# Fitting a helical minibinder to an oyster phosphatase

How can a helical protein grip a surface made largely of loops, where acidic side chains lie among aromatic rings, polar groups and an arginine? Covering such groups displaces water, so their lost hydrogen bonds need replacing. This is the problem posed by a site on a protein-tyrosine-phosphatase from oysters (Ostreidae).

Target sequence: MYYDGYDEEALDEILPNLYMSGFVPAKDLDRLESLGITHIVNLSSYENNFHGRFQYLRIPVEDIPTEDLSPYFDKSLKFLEEALEGNGRVLVNCNAGQSRAGTIIILYIMSKKKMTFEEAKKFAQSKRASNEVCPNSGFQKQLIEYFNSKRDI

Starting binder, 70 residues: SKEAKRLIKKIKKYNKELFALIKLLDIFVQMVNRGSPFAPIAAILEKKTMKIIEKLREKVKKAKAELAAL

Folding the sequences together gives this model.
């Protein structure tokens, strides 16, 4: 996105059946249905748009470094694993589609592919034509600490 | 073409402005949601920011339509 800038309509497949976006694609029912979305992780400042049509995991957090997203990490991994192993198609969205959503995307990649934070961020970024995958500094630290605490040293 | 290059540059400019305003809107919405002491003014600023965003969306839509017609 170095010279292409931001695209609020961006909806990108980061891993098979796992998508990332901002709020605009997340409120576009026709687009979500045409893609076959079944599950949504909603980290935006808005409530779930289509309760009853999709399975939602609601994560109401602010995009600031002092916000603690880590209590949602286990639940997010379980939700994503169950959906994707069950042939579901998942959207992870926030408002701008870069920080909060990026954190959950990177969480899953770090878990599934056993990558470091930087490797997972680079991998996810390679799947987007326009927008960044860019957790804020607090979320980055929380991801690193989460996986460090899970190691049996 | 010269006109296509002009429209692409315009769309990029509007989208850059949209990104900044979307982040700003999120801040105001969150101030309202958490009941900040500044929530009343944040609610006003949220409405004003949303109006600017809608205007920019219309400009992007129009510029994209013009580009597609070339």
């Amino acid at each position: 996105m170095y010279y292409d800038g931001y695209d609020e309509e961006a909806l990108d497949e980061i891993l098979p059946n796992l998508y990332m976006s901002g709020f605009v694609p997340a409120k576009d029912l026709d687009r979500l249905e045409s893609l076959g979305i079944t599950h949504i992780v909603n980290l935006s400042s808005y409530e779930n748009n289509f309760h009853g049509r999709f399975q939602y995991l609601r994560i109401p957090v602010e995009d600031i470094p002092t916000e603690d997203l880590s209590p949602y990490f286990d639940k997010s991994l379980k939700f994503l694993e169950e959906a994707l192993e069950g042939n579901g198609r998942v959207l992870v969205n926030c408002n701008a589609g870069q920080s909060r959503a990026g954190t959950i995307i990177i969480l899953y990649i770090m878990s599934k592919k056993k990558m470091t934070f930087e490797e997972a961020k680079k991998f996810a970024q390679s799947k987007r034509a326009s927008n960044e995958v860019c957790p804020n500094s607090g979320f980055q630290k929380q991801l690193i600490e989460y996986f460090n605490s899970k190691r049996d040293i | 073409s010269k006109e296509a290059k002009r429209l692409i540059k315009k769309i990029k400019k509007y989208n850059k402005e949209l990104f900044a305003l979307i982040k700003l809107l999120d801040i105001f919405v969150q101030m309202v949601n958490r009941g900040s002491p500044f929530a009343p003014i944040a609610a006003i600023l949220e409405k004003k920011t949303m109006k600017i965003i809608e205007k920019l969306r219309e400009k992007v839509k129009k510029a994209k339509a013009e580009l597609a017609a070339l």

All structures and outcomes here come from computation, and none is measured in an assay.

Each design is made from, and compared with, the template, meaning the best design so far. Substitutions carry forward only when a design improves on the template. Substituted residues always belong to the binder and lie in its first helix unless stated otherwise.

## N15->L + D26->Q

Q: N15 rests against target Y6 and hydrogen-bonds to its backbone. D26 hydrogen-bonds to target S45 and N95 and forms a salt bridge with R100. Does N15->L + D26->Q strengthen the binder's hold on the target?

A: No, predicted binding gets far weaker, and no reliable bound arrangement emerges. Leucine's side chain cannot hydrogen-bond and glutamine lacks aspartate's charge, so either change could be responsible.

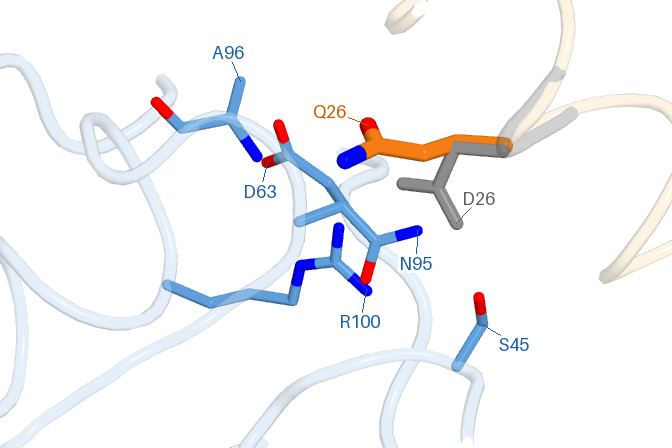
D26->Q overlaid on the template's pose near target S45, N95 and R100, with the old side chain gray, the new one orange and target residues blue. Throughout, dashed lines are the polar contacts of just the one model drawn; the text follows the consensus of the predictions, so the two can differ.

## N15->Y + D26->Y

Q: N15 meets target Y6, while D26 engages target S45, N95 and R100. Evaluate the effect of N15->Y + D26->Y on affinity.

A: Predicted affinity decreases sharply, leaving the binder's placement uncertain. Bulky rings may fit poorly where short polar groups sit, and tyrosine cannot replace the salt bridge.

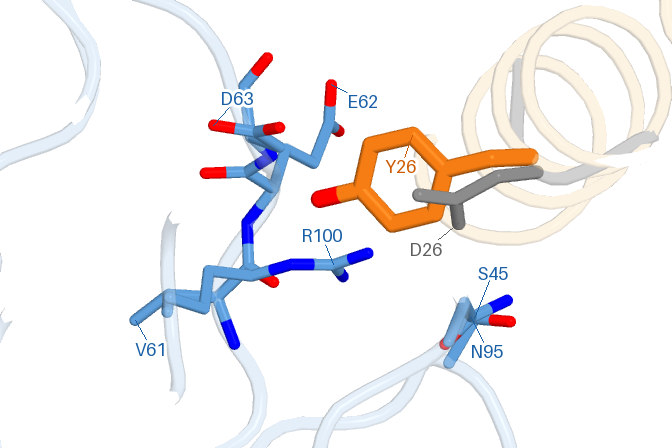
D26->Y overlaid on the template's pose near target S45, D63, N95 and R100.

## F19->Y + A68->K

Q: F19 lies against target Y6, A96 and Q98, while A68, in the second helix, makes no lasting contact. Is the interaction likely to be reinforced by F19->Y + A68->K?

A: No, it is predicted to stay about as it is. Y19 keeps those neighbors and adds a hydrogen bond to target Q98, K68 stays clear of the target, and binder I22 loses contact with target E8. The new bond may merely repay the cost of taking the hydroxyl out of water.

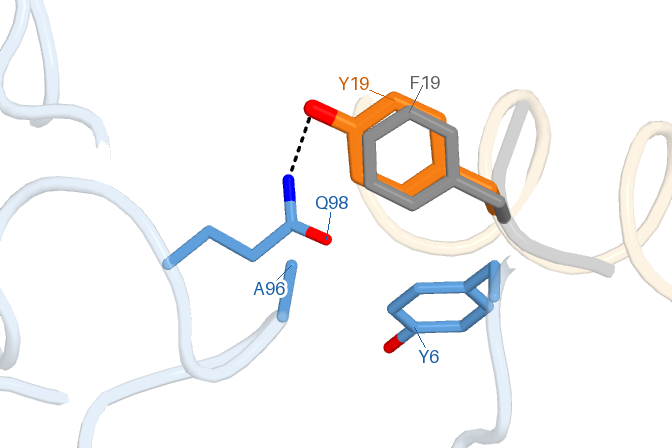
F19->Y beside target Y6, A96 and Q98.

## L25->F + R34->N

Q: L25 grazes target Y46, and R34 forms a salt bridge with target E62. Does L25->F + R34->N tighten the binder's grip?

A: No, modelled binding gets much weaker, with no dependable picture of the complex. Losing the positive charge is a plausible cause, though the larger ring could also interfere.

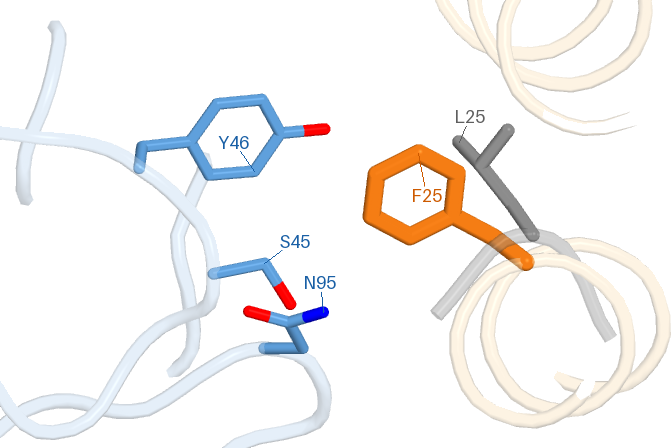
L25->F beside target S45, Y46 and N95.

## R57->K

Q: From the second helix, R57 lies against target E8 and pairs with its charge. Evaluate the effect of R57->K on affinity.

A: Computed affinity decreases greatly. K57 still touches target E8, but its salt bridge moves to E9. Binder I22 loses target E8, while binder L25 and M50 gain contact with target F23. Charge alone seems insufficient: arginine's flat, branched end may hold E8 in a way that lysine cannot.

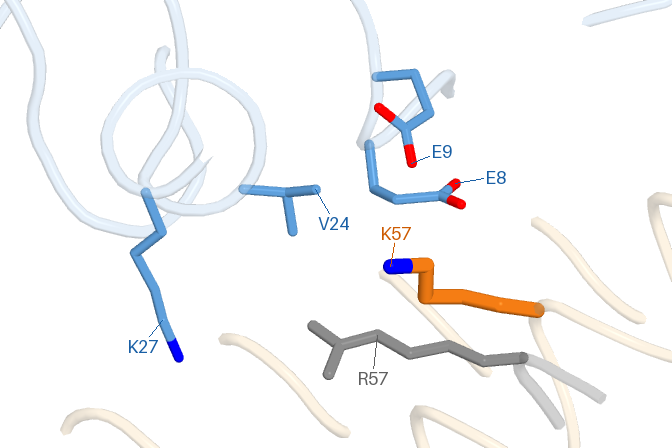
R57->K beside target E8, E9, V24 and K27.

## L18->R + R57->Y

Q: L18 brushes target E8, the salt-bridge partner of R57. Is L18->R + R57->Y likely to reinforce the interaction?

A: No, it is predicted to be severely undermined. The new contacts are uncertain, but an arginine at 18 apparently cannot make up for the one removed from 57.

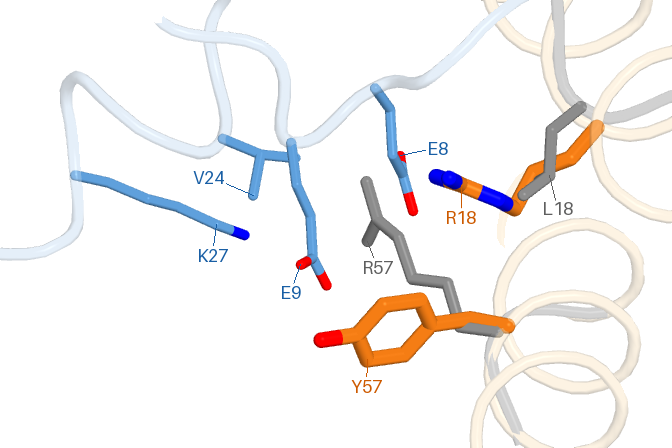
L18->R + R57->Y overlaid on the template's pose near target E8, E9, V24 and K27.

## F19->W + D26->K

Q: F19 contacts target Y6, A96 and Q98, and D26 pairs with target R100. Does F19->W + D26->K strengthen binding?

A: No, predicted binding is far weaker, and the binder cannot be placed reliably. Lysine would put a positive charge near target R100, probably causing repulsion, and tryptophan may add crowding.

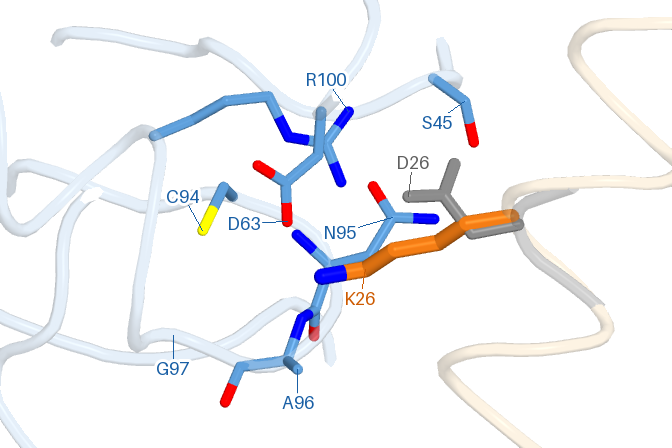
D26->K overlaid on the template's pose near target S45, D63, N95 and R100.

## R34->P

Q: R34 supplies the salt bridge to target E62. Evaluate the effect of R34->P on affinity.

A: Expected affinity drops steeply, and the bound geometry is unresolved. Proline removes the charge and, lacking a backbone amide hydrogen, may also distort the helix.

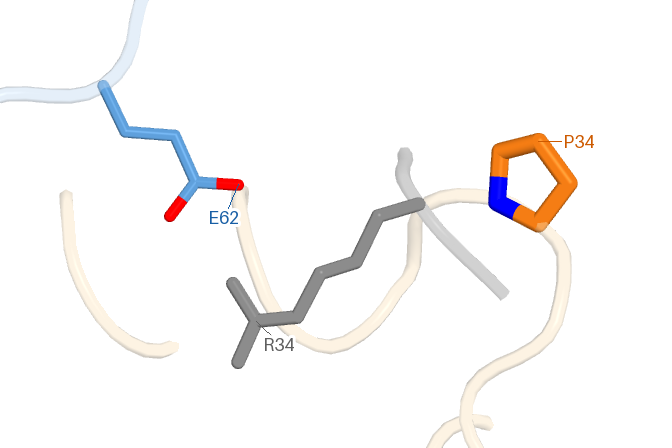
R34->P overlaid on the template's pose near target E62.

## Q30->R

Q: Q30 sits against target S45 and E62. Is the interaction likely to be reinforced by Q30->R?

A: No, it is predicted to be badly undermined, with no trustworthy contacts to inspect. Although target E62 offers an opposite charge, arginine may be too long here or be repelled by target R100.

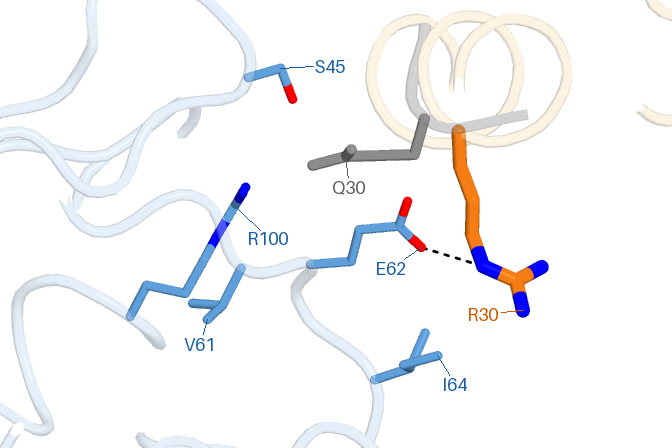
Q30->R beside target S45, E62 and R100.

## F19->Y + N33->T

Q: F19 touches target Y6, A96 and Q98, and N33 hydrogen-bonds to the backbone of target S45. Does F19->Y + N33->T strengthen the binder's hold?

A: No, computed binding gets much weaker. Y19 touches target Y6 and A96 and hydrogen-bonds to Q98, but T33 has no stable partner. Because Y19 is tolerated alongside A68->K, the likelier cause is threonine failing to reach the target backbone.

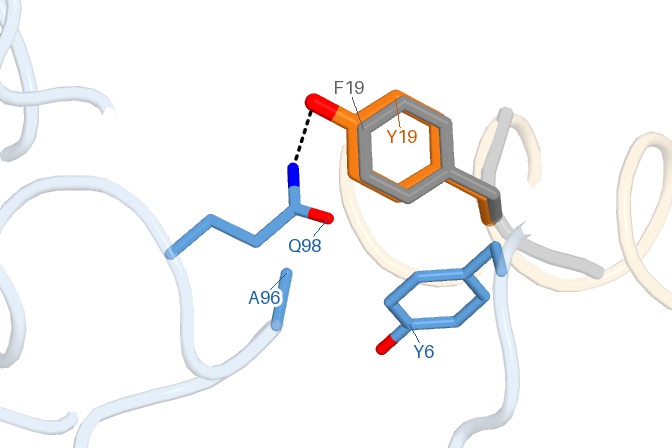
F19->Y beside target Y6, A96 and Q98.

## V29->I + R57->K

Q: V29 rests on target S45 and Y46, and R57 pairs with target E8. Evaluate the effect of V29->I + R57->K on affinity.

A: Predicted affinity decreases greatly. I29 keeps valine's neighbors, while K57 touches target E8 without a salt bridge. Binder I8, K23 and R34 gain contacts with target Y2, D63 and E62, respectively, and binder I22 loses target E8. R57->K alone causes a large drop, so isoleucine need not be at fault.

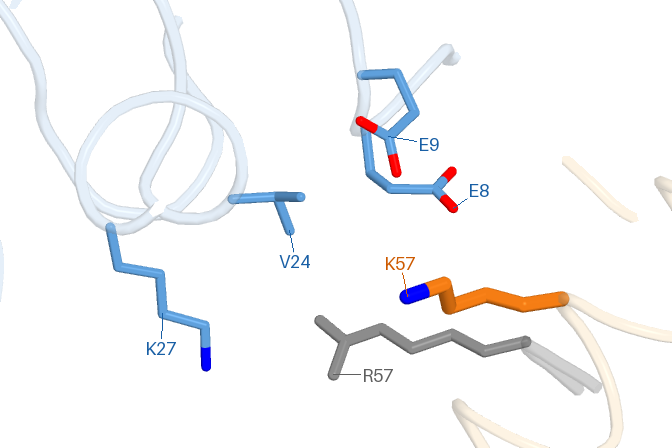
R57->K beside target E8, E9, V24 and K27.

## L25->Y + R57->L

Q: L25 only skims target Y46, whereas R57 forms a salt bridge with target E8. Is L25->Y + R57->L likely to reinforce the interaction?

A: No, the modelled interaction is heavily undermined and has no well-defined geometry. Leucine cannot pair with a carboxylate, which probably matters, but tyrosine's share is unknown.

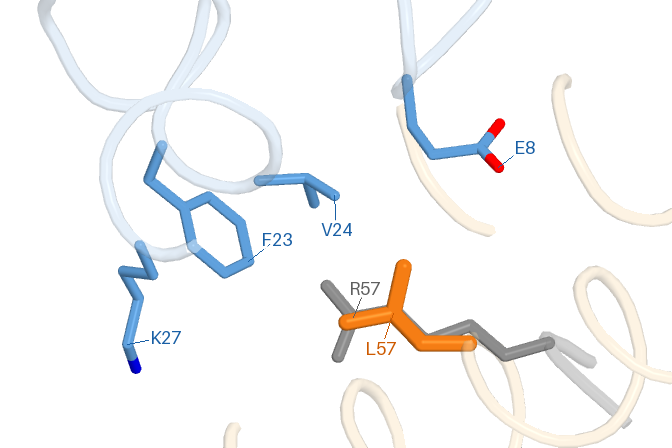
R57->L beside target E8, F23, V24 and K27.

## R34->D

Q: R34 offers a positive charge to target E62. Does R34->D strengthen binding?

A: No, predicted binding gets far weaker, and no convincing complex forms. Reversing the charge probably turns attraction to target E62 into repulsion.

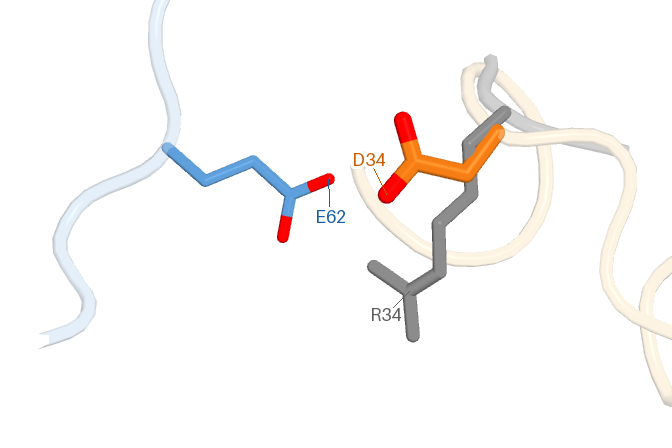
R34->D overlaid on the template's pose near target E62.

## K12->H + D26->L

Q: K12 forms a salt bridge with target D4, and D26 links target S45, N95 and R100. Evaluate the effect of K12->H + D26->L on affinity.

A: Computed affinity falls sharply. The binder sits differently, with H12 making no lasting contact and L26 lying against target Y6. Removing both charged anchors may allow this shift, and leucine cannot satisfy aspartate's polar partners.

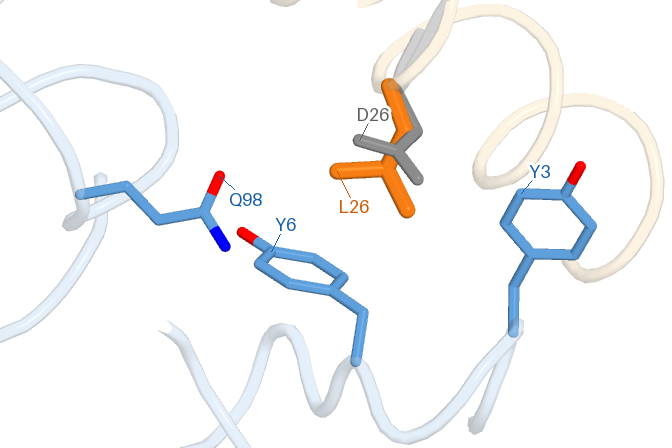
D26->L near target Y3, Y6 and Q98, with the template overlaid on the variant's pose.

## A20->H + V29->Q

Q: A20 has no regular contact with the target, while V29 lies against target S45 and Y46. Is the interaction likely to be reinforced by A20->H + V29->Q?

A: Yes, it is predicted to be reinforced, and this design becomes the template. Q29 hydrogen-bonds to target S45 and Y46 while still resting on Y46, and H20 finds no steady partner. Binder K12 loses its salt bridge, and D26 its hydrogen bonds to target S45 and N95. Glutamine's amide plausibly suits this polar patch, though neither substitution is tested alone.

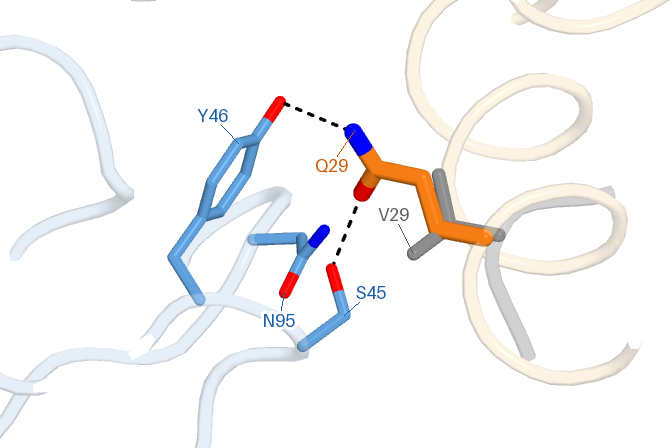
V29->Q beside target S45, Y46 and N95.

## F28->L + R34->K

Q: F28 makes no persistent target contact, and R34 pairs with target E62. Does F28->L + R34->K strengthen the new template's hold?

A: No, predicted binding stays roughly where it is, so neither substitution is kept. L28 remains uninvolved, while K34 lies against target E62 and preserves the salt bridge. Either positive side chain appears to serve here.

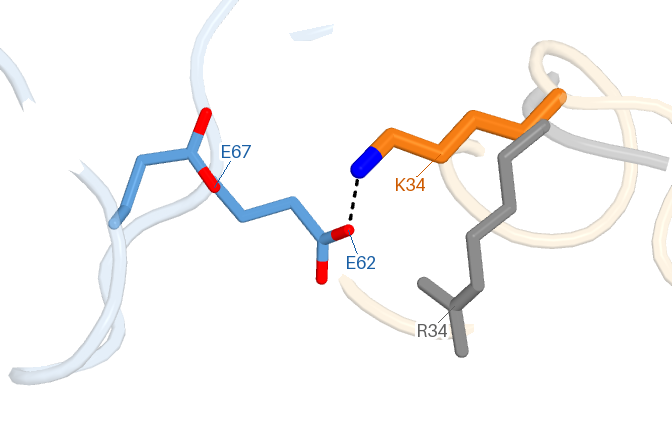
R34->K beside target E62 and E67.

## L18->I + Q30->N

Q: L18 makes glancing contact with target E8, and Q30 touches target S45 and E62. Evaluate the effect of L18->I + Q30->N on affinity.

A: Predicted affinity increases, and both substitutions enter the template. I18 settles against target E8, and N30 keeps contact with E62. Binder I22 and L25 now reach target F23, and D26 regains its bond to target S45, although Q29 loses its hydrogen bonds. The reshaped side chains may together seat the helix more snugly, but their contributions cannot be separated.

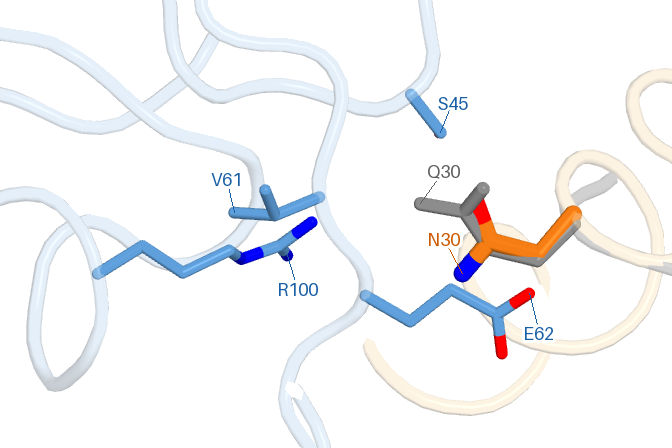
Q30->N beside target S45, V61, E62 and R100.

## N15->R

Q: In the current template, N15 only brushes target Y6. Is N15->R likely to reinforce the interaction?

A: Yes, the modelled interaction is reinforced, and the substitution is kept. R15 lies along target Y6 and D7 and forms a salt bridge with D7. Binder L25 and E46 gain contact with target Y46, and R57 adds a salt bridge to target E9. Arginine probably has both the reach and the charge for this acidic loop.

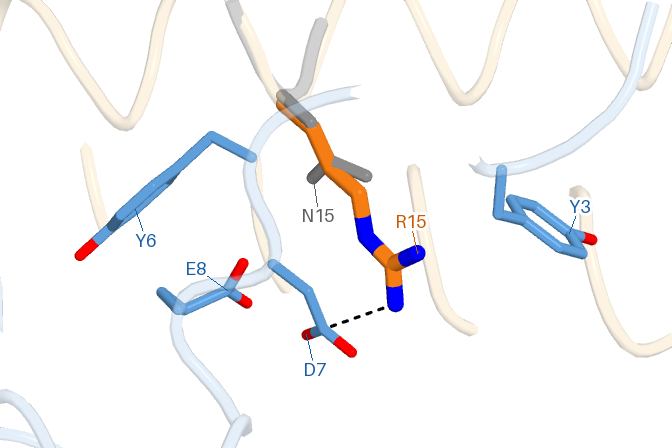
N15->R beside target Y3, Y6, D7 and E8.

## The resulting binder

The best design carries N15->R + L18->I + A20->H + V29->Q + Q30->N. It is predicted to bind far better than the start, with a confidently modelled interface.

Final sequence: SKEAKRLIKKIKKYRKEIFHLIKLLDIFQNMVNRGSPFAPIAAILEKKTMKIIEKLREKVKKAKAELAAL

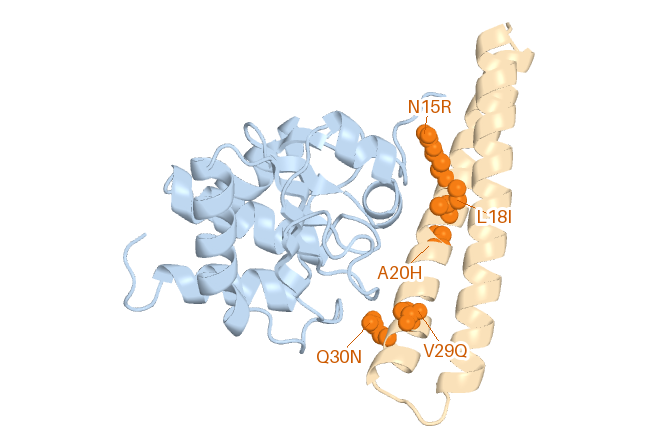
The whole final complex, with the target pale blue, the binder pale orange and side chains that differ from the start as orange spheres.

## What this target wants from a binder

The predictions favor positive side chains facing the target's acidic loops: binder K12 at target D4, R15 at D7, R57 at E8 and E9, and R34 at E62. Position 57 appears to need arginine, whereas 34 also accepts lysine. Binder D26 supplies the opposite charge for target R100 and hydrogen-bonds to S45 and N95. Every design replacing it fares far worse, though each carries a second substitution.

Around these charges, the predictions favor amides on the binder: Q29 at target S45 and Y46, N30 at E62, and N33 at the S45 backbone. Hydrophobic binder residues I18, F19, I22, L25 and M50 cover a target surface that includes Y6, E8, F23 and Y46, and binder E46 adds a hydrogen bond to target Y46.

The predictions argue against arginine at binder position 30, proline or aspartate at 34, lysine at 57 and, less directly, threonine at 33. Aromatic rings at 25 appear only in poorly ranked paired substitutions, so their own effect remains open.